# Editing a nanobody against a conserved Mycobacterium protein

The target, a conserved protein from Mycobacterium: MPVVVVATLTAKPESVDTVRDILTRAVDDVHREPGCQLYALHETGETFIFVEQWADAEALKAHSGAPAVATMFTAAGEHLVGAPDIKLLQPVPAGDPSKGQLRR

The starting nanobody, numbered sequentially along its chain: EVQLLESGGGEVQPGGSLRLSCAASGFTFDPIFDSWYRQAPGKQREWVSYIGSEDVTNYAESVKGRFTISRDNAKNTLYLQMSSLRAEDTAVYYCAKLVVDDDVLLRTDNGTVWGQGTLVTVKP

Here is the predicted structure of the unmutated complex.
Amino acid sequence: MPVVVVATLTAKPESVDTVRDILTRAVDDVHREPGCQLYALHETGETFIFVEQWADAEALKAHSGAPAVATMFTAAGEHLVGAPDIKLLQPVPAGDPSKGQLRR
Amino acid sequence: EVQLLESGGGEVQPGGSLRLSCAASGFTFDPIFDSWYRQAPGKQREWVSYIGSEDVTNYAESVKGRFTISRDNAKNTLYLQMSSLRAEDTAVYYCAKLVVDDDVLLRTDNGTVWGQGTLVTVKP
């Protein structure tokens, strides 16, 4: 069963550009991870949001221990205001498959 | 079943120290990060500290320099060493852990497991 993740990271005001750079660098490596179906970075103000889809819970579990996440968190950790907020979601496909789910 | 149990709370004088522990059971250890939160009477729960990959730590400004987060992965235990305690630190302290497995996704608050909390009271 696919797992959707919404991860929100809030940068310290003085660190927005630094955090953007760190998070952006991780994307290519995460896209190469087995089972990554979507890993998309978004921003508004000091807030960064990853919208993700993983093939199953095992793929997400592997991602949580993977080098890309470790490197990203090691570099970004001191620049964040608080703990990352992570929501794990199950897709509820509906309507047009190209509009009613993130990835097929 | 995944469970977290906090301990080590109690009553202390200003300037005193306490060490909180959070024992985890019922899962294969694979954390993204481990956190401490606290909730004072009448206030919203607030983040205190986290420890993540490679033991990278971060602290809320109000506790920085006074609190130290650590963990012992062999014992599956998270710690919060608190020193130079102030009346403003009086709160119920909670540990939280993101756990990714099929049962957690179905049964917990979006994969986050919370402990029951341990009360820390710093006398006025």

Every structure and binding effect described here is computed rather than measured.

## Round 1

Problem: Does G52Y+N58R+V100A undermine what the starting nanobody does well?

Solution: No, predicted binding improves, and this becomes the parent sequence. In CDR2, G52 has no steady contact, whereas Y52 lies against target S64, V69, A70 and F73 and hydrogen-bonds to the S64 backbone. R58 keeps asparagine's hydrogen bonds to the target backbone at G77 and L80 and adds G82. In CDR3, A100 keeps target L60 but loses K61. The longer CDR2 side chains plausibly help, though no edit is tested alone.

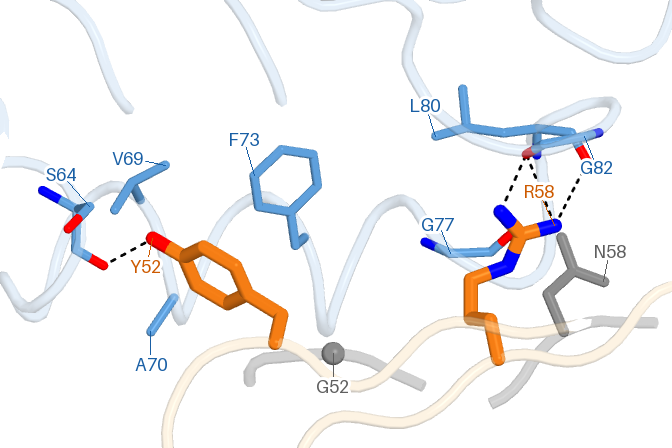
Binder edits N58R and G52Y, with old side chains gray, new ones orange, and target S64, V69, A70, F73, G77, L80 and G82 blue. Dashes in these pictures mark polar contacts in a single prediction; the text follows the consensus of the predictions, so the two can differ.

## Round 2

Problem: Is R58N+N110D a help, a hindrance, or neither?

Solution: A predicted hindrance, so the parent sequence stays. N58 loses the hydrogen bonds to target L80 and G82, while D110 in CDR3 gains a salt bridge with target K87. The new charge pair may not repay the lost bonds.

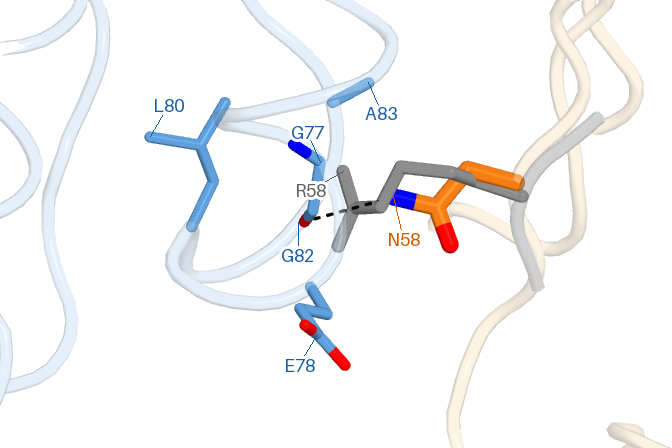
Binder edit R58N beside target G77, L80 and G82.

## Round 3

Problem: Would A100V be worth keeping?

Solution: Not especially; modelled binding barely changes, and alanine stays. Valine extends the contact from target L60 to A57 and K61, but that extra surface appears to count for little.

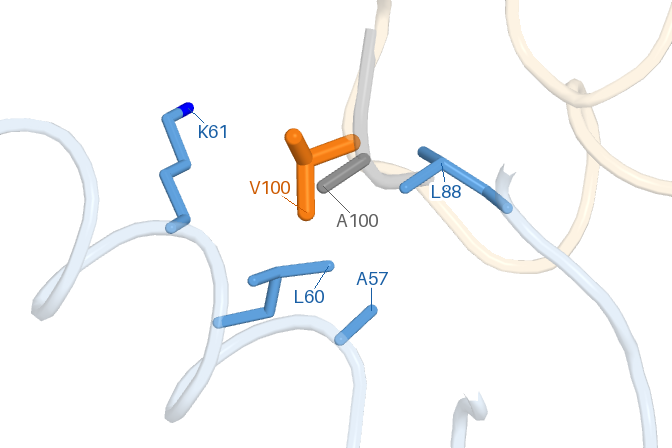
Binder edit A100V beside target A57, L60 and K61.

## Round 4

Problem: Which bin fits Y50G: stronger binder, weaker binder, or no change?

Solution: No change is predicted, and tyrosine stays. Removing this CDR2 ring gives up its contacts with target A83 and P84. Binder Y52 now reaches target P84, which may compensate.

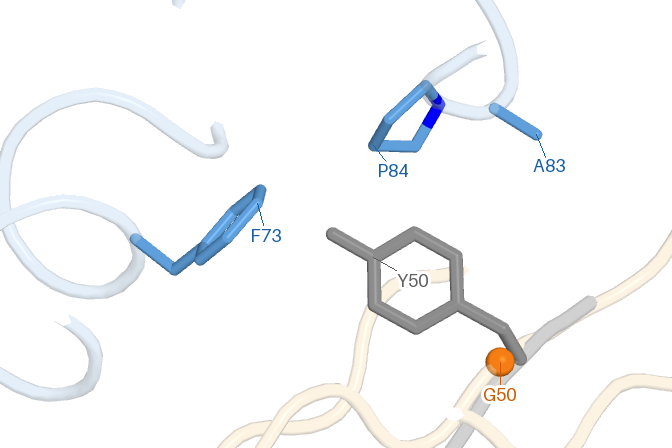
Binder edit Y50G beside target F73, A83 and P84.

## Round 5

Problem: How does G111R compare with the parent sequence?

Solution: It is predicted to underperform by a wide margin and is dropped. G111 in CDR3 only grazes target L88. Arginine presses against it, but the backbone hydrogen bond between binder N110 and target L88 disappears, suggesting that a side chain here pushes the two backbones out of alignment.

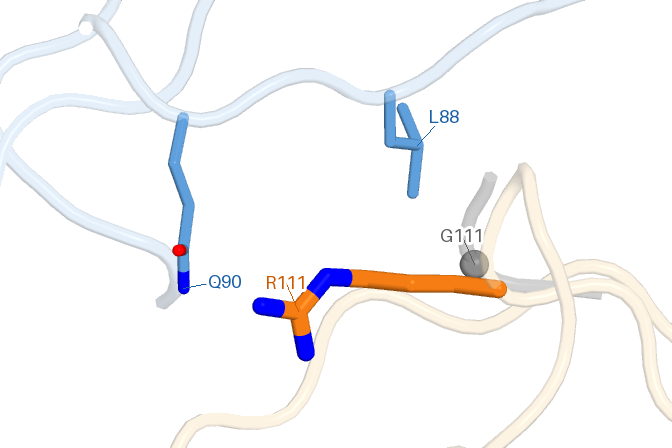
Binder edit G111R beside target L88 and Q90.

## Round 6

Problem: Briefly, what does R58S+N110D do to binding?

Solution: It impairs predicted binding, and neither edit is kept. The short serine loses arginine's hydrogen bonds to target G77, L80 and G82. D110 again pairs with target K87, and again this seems insufficient.

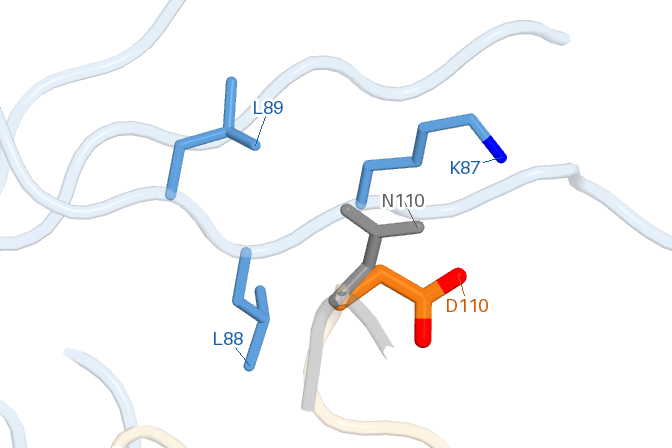
Binder edit N110D beside target K87, L88 and L89.

## Round 7

Problem: Does G111N undermine what the parent sequence does well?

Solution: Yes, computed binding falls sharply, so glycine stays. Asparagine makes its own hydrogen bond to the target L88 backbone, but binder N110 loses its bond there. Two different side chains now disrupt the same pairing, which points to a need for glycine's small size or flexibility.

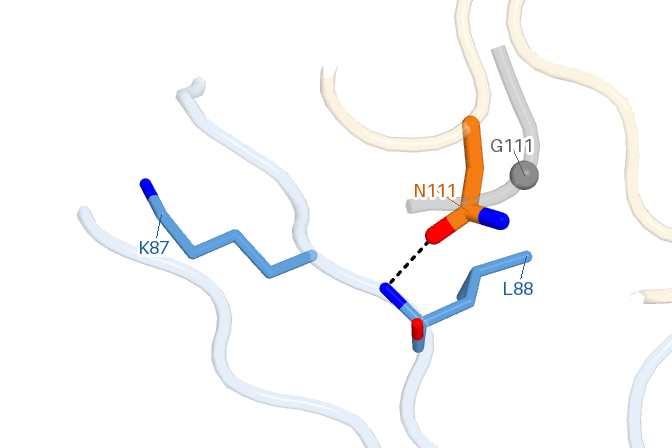
Binder edit G111N beside target K87 and L88.

## Round 8

Problem: What is the verdict on L98Y+L105V: help, hindrance, or neither?

Solution: A large predicted hindrance, and both CDR3 edits are dropped. Y98 touches target I86 and L88 just as leucine does, while the shorter V105 keeps target L88 but loses V3. A bulky ring may fit poorly, but the contacts alone hardly explain so large a drop.

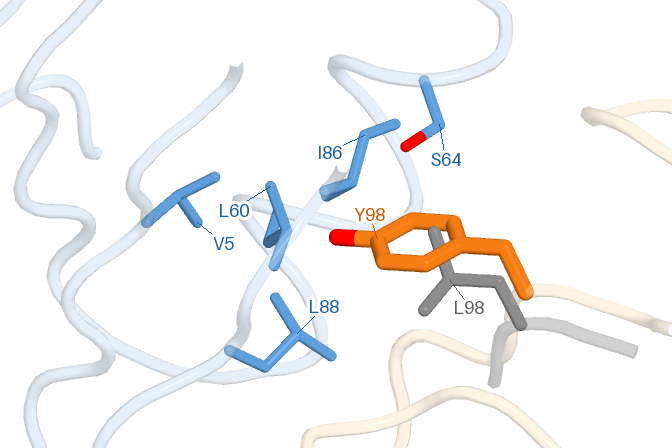
Binder edit L98Y beside target L60, I86 and L88.

## Round 9

Problem: If L105I were adopted, would it be worth keeping?

Solution: Yes, modelled binding improves, and it joins the parent sequence. Isoleucine retains target V3 and L88 and adds L89. It matches leucine in size but branches nearer the backbone, a shape that seems to suit these hydrophobic strand residues.

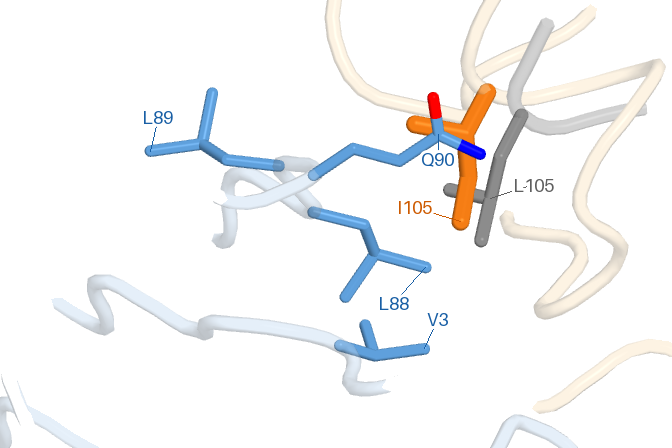
Binder edit L105I beside target V3, L88 and L89.

## Round 10

Problem: Does L98Q sort as stronger binder, weaker binder, or no change?

Solution: Weaker binder, by prediction, so leucine stays. Glutamine gains a hydrogen bond to the target I86 backbone but loses contact with target L88. A polar amide is costly to strip of water and probably covers this oily patch less well.

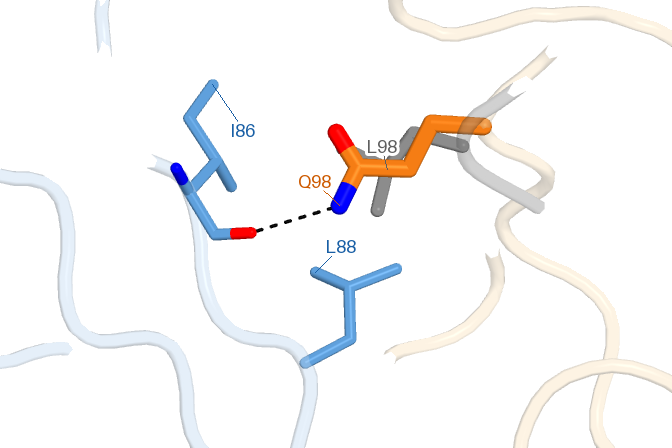
Binder edit L98Q beside target I86 and L88.

## Round 11

Problem: How does Y52F+N110G fare against the parent sequence?

Solution: It is expected to outperform it, and both edits carry forward. F52 keeps the ring's contacts with target S64, V69 and F73. G110 preserves the backbone bond to target L88 but no longer touches target K87, which now forms a salt bridge with binder D109. Removing the side chain may make room for that pair, though either edit could be responsible for the gain.

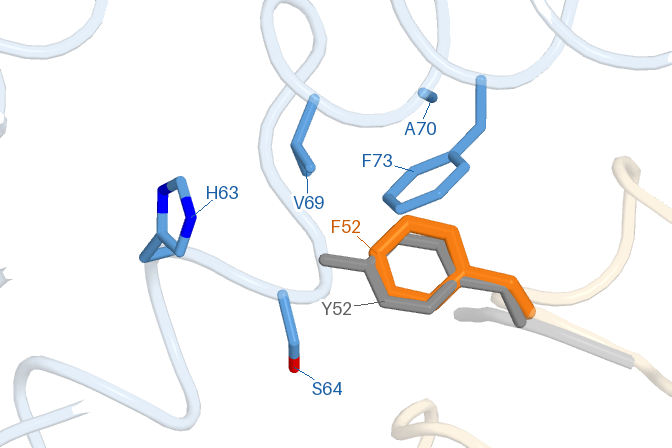
Binder edit Y52F beside target S64, V69 and F73.

## Round 12

Problem: In brief, how does L98T+G110R affect binding?

Solution: It impairs computed binding and is set aside. The smaller T98 keeps target L88 but loses I86. R110 brings a positive charge close to target K87, whose salt bridge with binder D109 disappears. Lost packing and repulsion could both contribute.

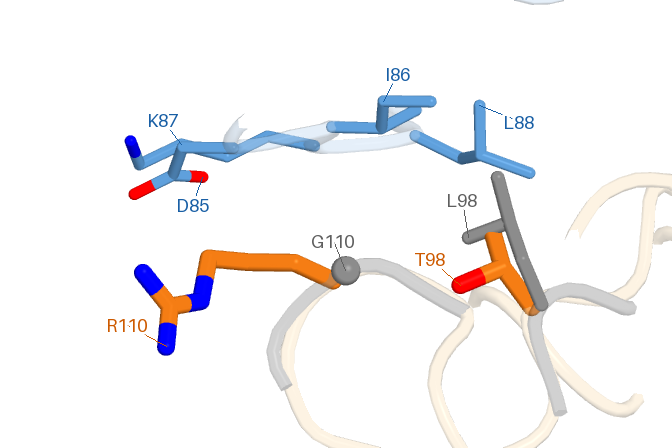
Binder edits G110R and L98T beside target I86, K87 and L88.

## Round 13

Problem: Does F52Y+D102S undermine the parent sequence?

Solution: No, it keeps pace in the prediction, and the parent sequence stays. Y52 adds a hydrogen bond to the target S64 backbone, while S102 in CDR3 loses aspartate's contact with target M1 and its bond to Q90. These changes may cancel, or each may matter little.

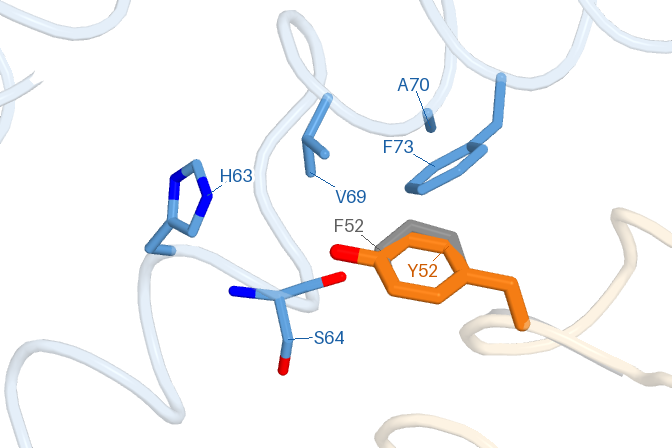
Binder edit F52Y beside target S64, V69 and F73.

## Round 14

Problem: Would you call S53G+E54R a help, a hindrance, or neither?

Solution: A predicted help, and both CDR2 edits enter the parent sequence. E54 has no lasting contact, whereas R54 hydrogen-bonds to the backbone of target G65, in a helix. G53, like serine, only brushes target S64. Glycine may let the loop position the arginine, but their effects are not separated.

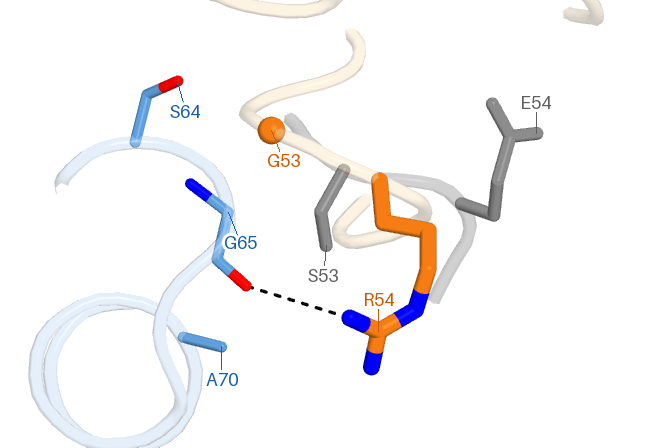
Binder edits E54R and S53G beside target S64, G65 and A70.

## Round 15

Problem: Is F33Y worth keeping for binding purposes?

Solution: Not especially; predicted binding barely moves, and phenylalanine stays. Either CDR1 ring rests on target P84 and I86. The hydroxyl adds a hydrogen bond to the target P84 backbone, perhaps only replacing bonds to water.

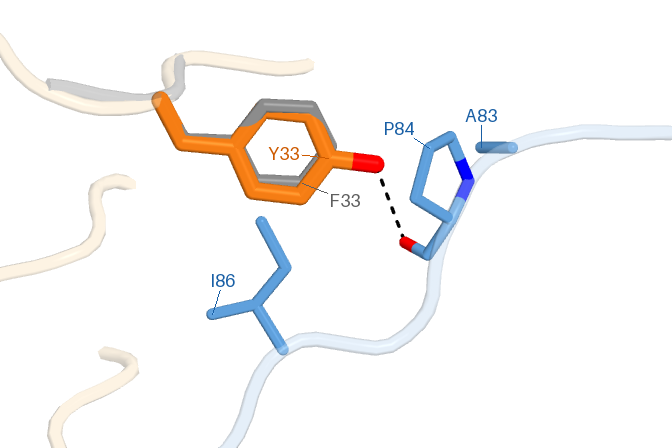
Binder edit F33Y beside target A83, P84 and I86.

## Round 16

Problem: Where does I32S+G53L belong: stronger binder, weaker binder, or no change?

Solution: Weaker binder, as modelled, and it is dropped. In CDR1, I32 lies against target K61 and S64, whereas serine only skims S64. L53 gains target G65 and A70, but binder R54 loses its bond to G65. Either loss could outweigh the added contacts.

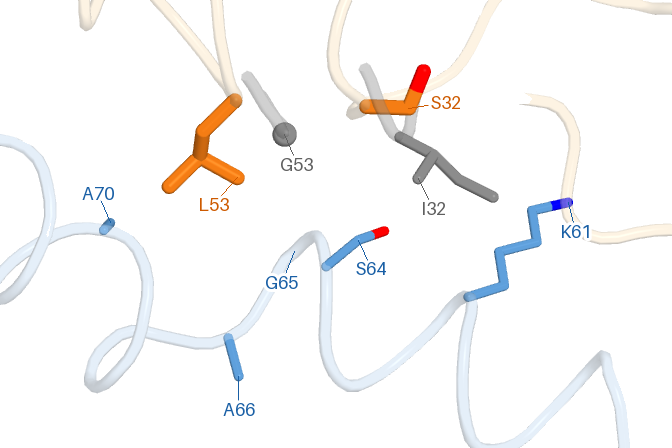
Binder edits G53L and I32S beside target K61, S64, G65 and A70.

## Round 17

Problem: How does D30T+G53L measure up to the parent sequence?

Solution: It is expected to underperform and is not kept. T30 in CDR1 gives up aspartate's salt bridge with target K61, while L53 settles against target S64 and G65. Both designs with L53 fare worse, but each also loses a CDR1 contact, so leucine's role remains uncertain.

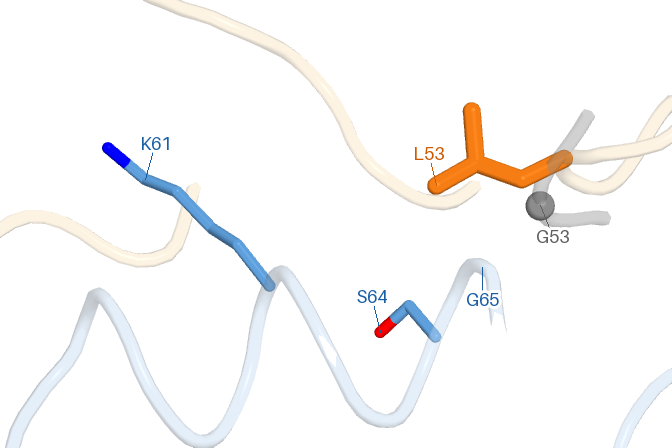
Binder edit G53L beside target K61, S64 and G65.

## Round 18

Problem: Briefly, what does F33W+G110V mean for binding?

Solution: It impairs predicted binding, so the parent sequence stands. W33 adds target F73 to its contacts with P84 and I86. V110 leans on target K87, and the salt bridge from binder D109 is lost, as is binder R54's bond to target G65. Crowding at position 110 is a plausible cause, though the larger ring may contribute.

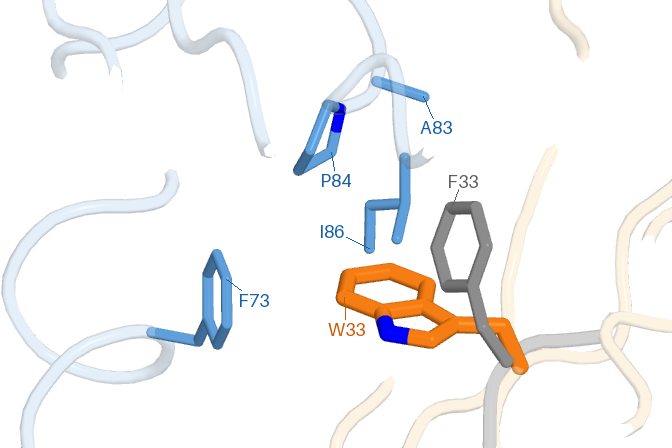
Binder edit F33W beside target F73, P84 and I86.

## What does this target want from a binder?

The best design carries G52F+S53G+E54R+N58R+V100A+L105I+N110G. It is predicted to bind far better than the start, with a confidently modelled interface.

Its sequence: EVQLLESGGGEVQPGGSLRLSCAASGFTFDPIFDSWYRQAPGKQREWVSYIFGRDVTRYAESVKGRFTISRDNAKNTLYLQMSSLRAEDTAVYYCAKLVADDDVILRTDGGTVWGQGTLVTVKP

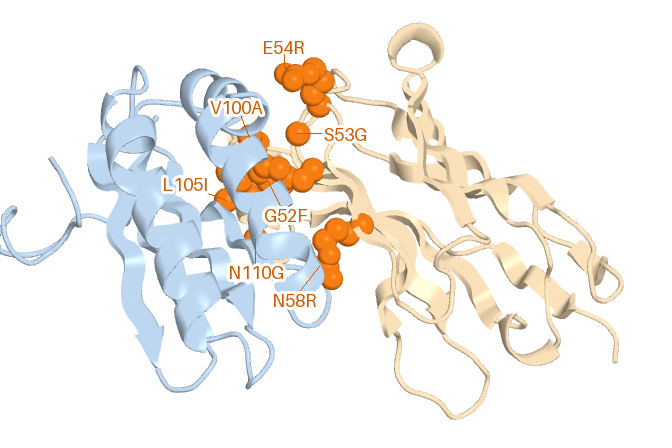
The final complex, with the target pale blue, the binder pale orange, and side chains that differ from the start as orange spheres.

On the target's strands, the predictions favor medium-sized aliphatic side chains: binder L98 against target I86 and L88, and binder I105 against target L88 and L89. They strongly favor glycine at binder 111, apparently to protect the neighboring backbone bond to target L88. Glycine at binder 110 may also leave room for D109 to pair with target K87.

Around the target's helices, the favored design places an aromatic ring at binder 52 against target S64, V69 and F73. Arginines at binder 54 and 58 donate hydrogen bonds to the target backbone at G65, G77 and G82, while binder D30 and I32 meet target K61. Support for these positions comes from combined edits, so it is less certain. Binder positions 50 and 100 tolerate different sizes, and 33 accepts phenylalanine or tyrosine.

The predictions argue against a side chain at binder 111, a polar residue at 98 and, more tentatively, bulk at 53, 98 or 110. They give little reward for an added contact that displaces an existing backbone bond or uncovers the hydrophobic strands.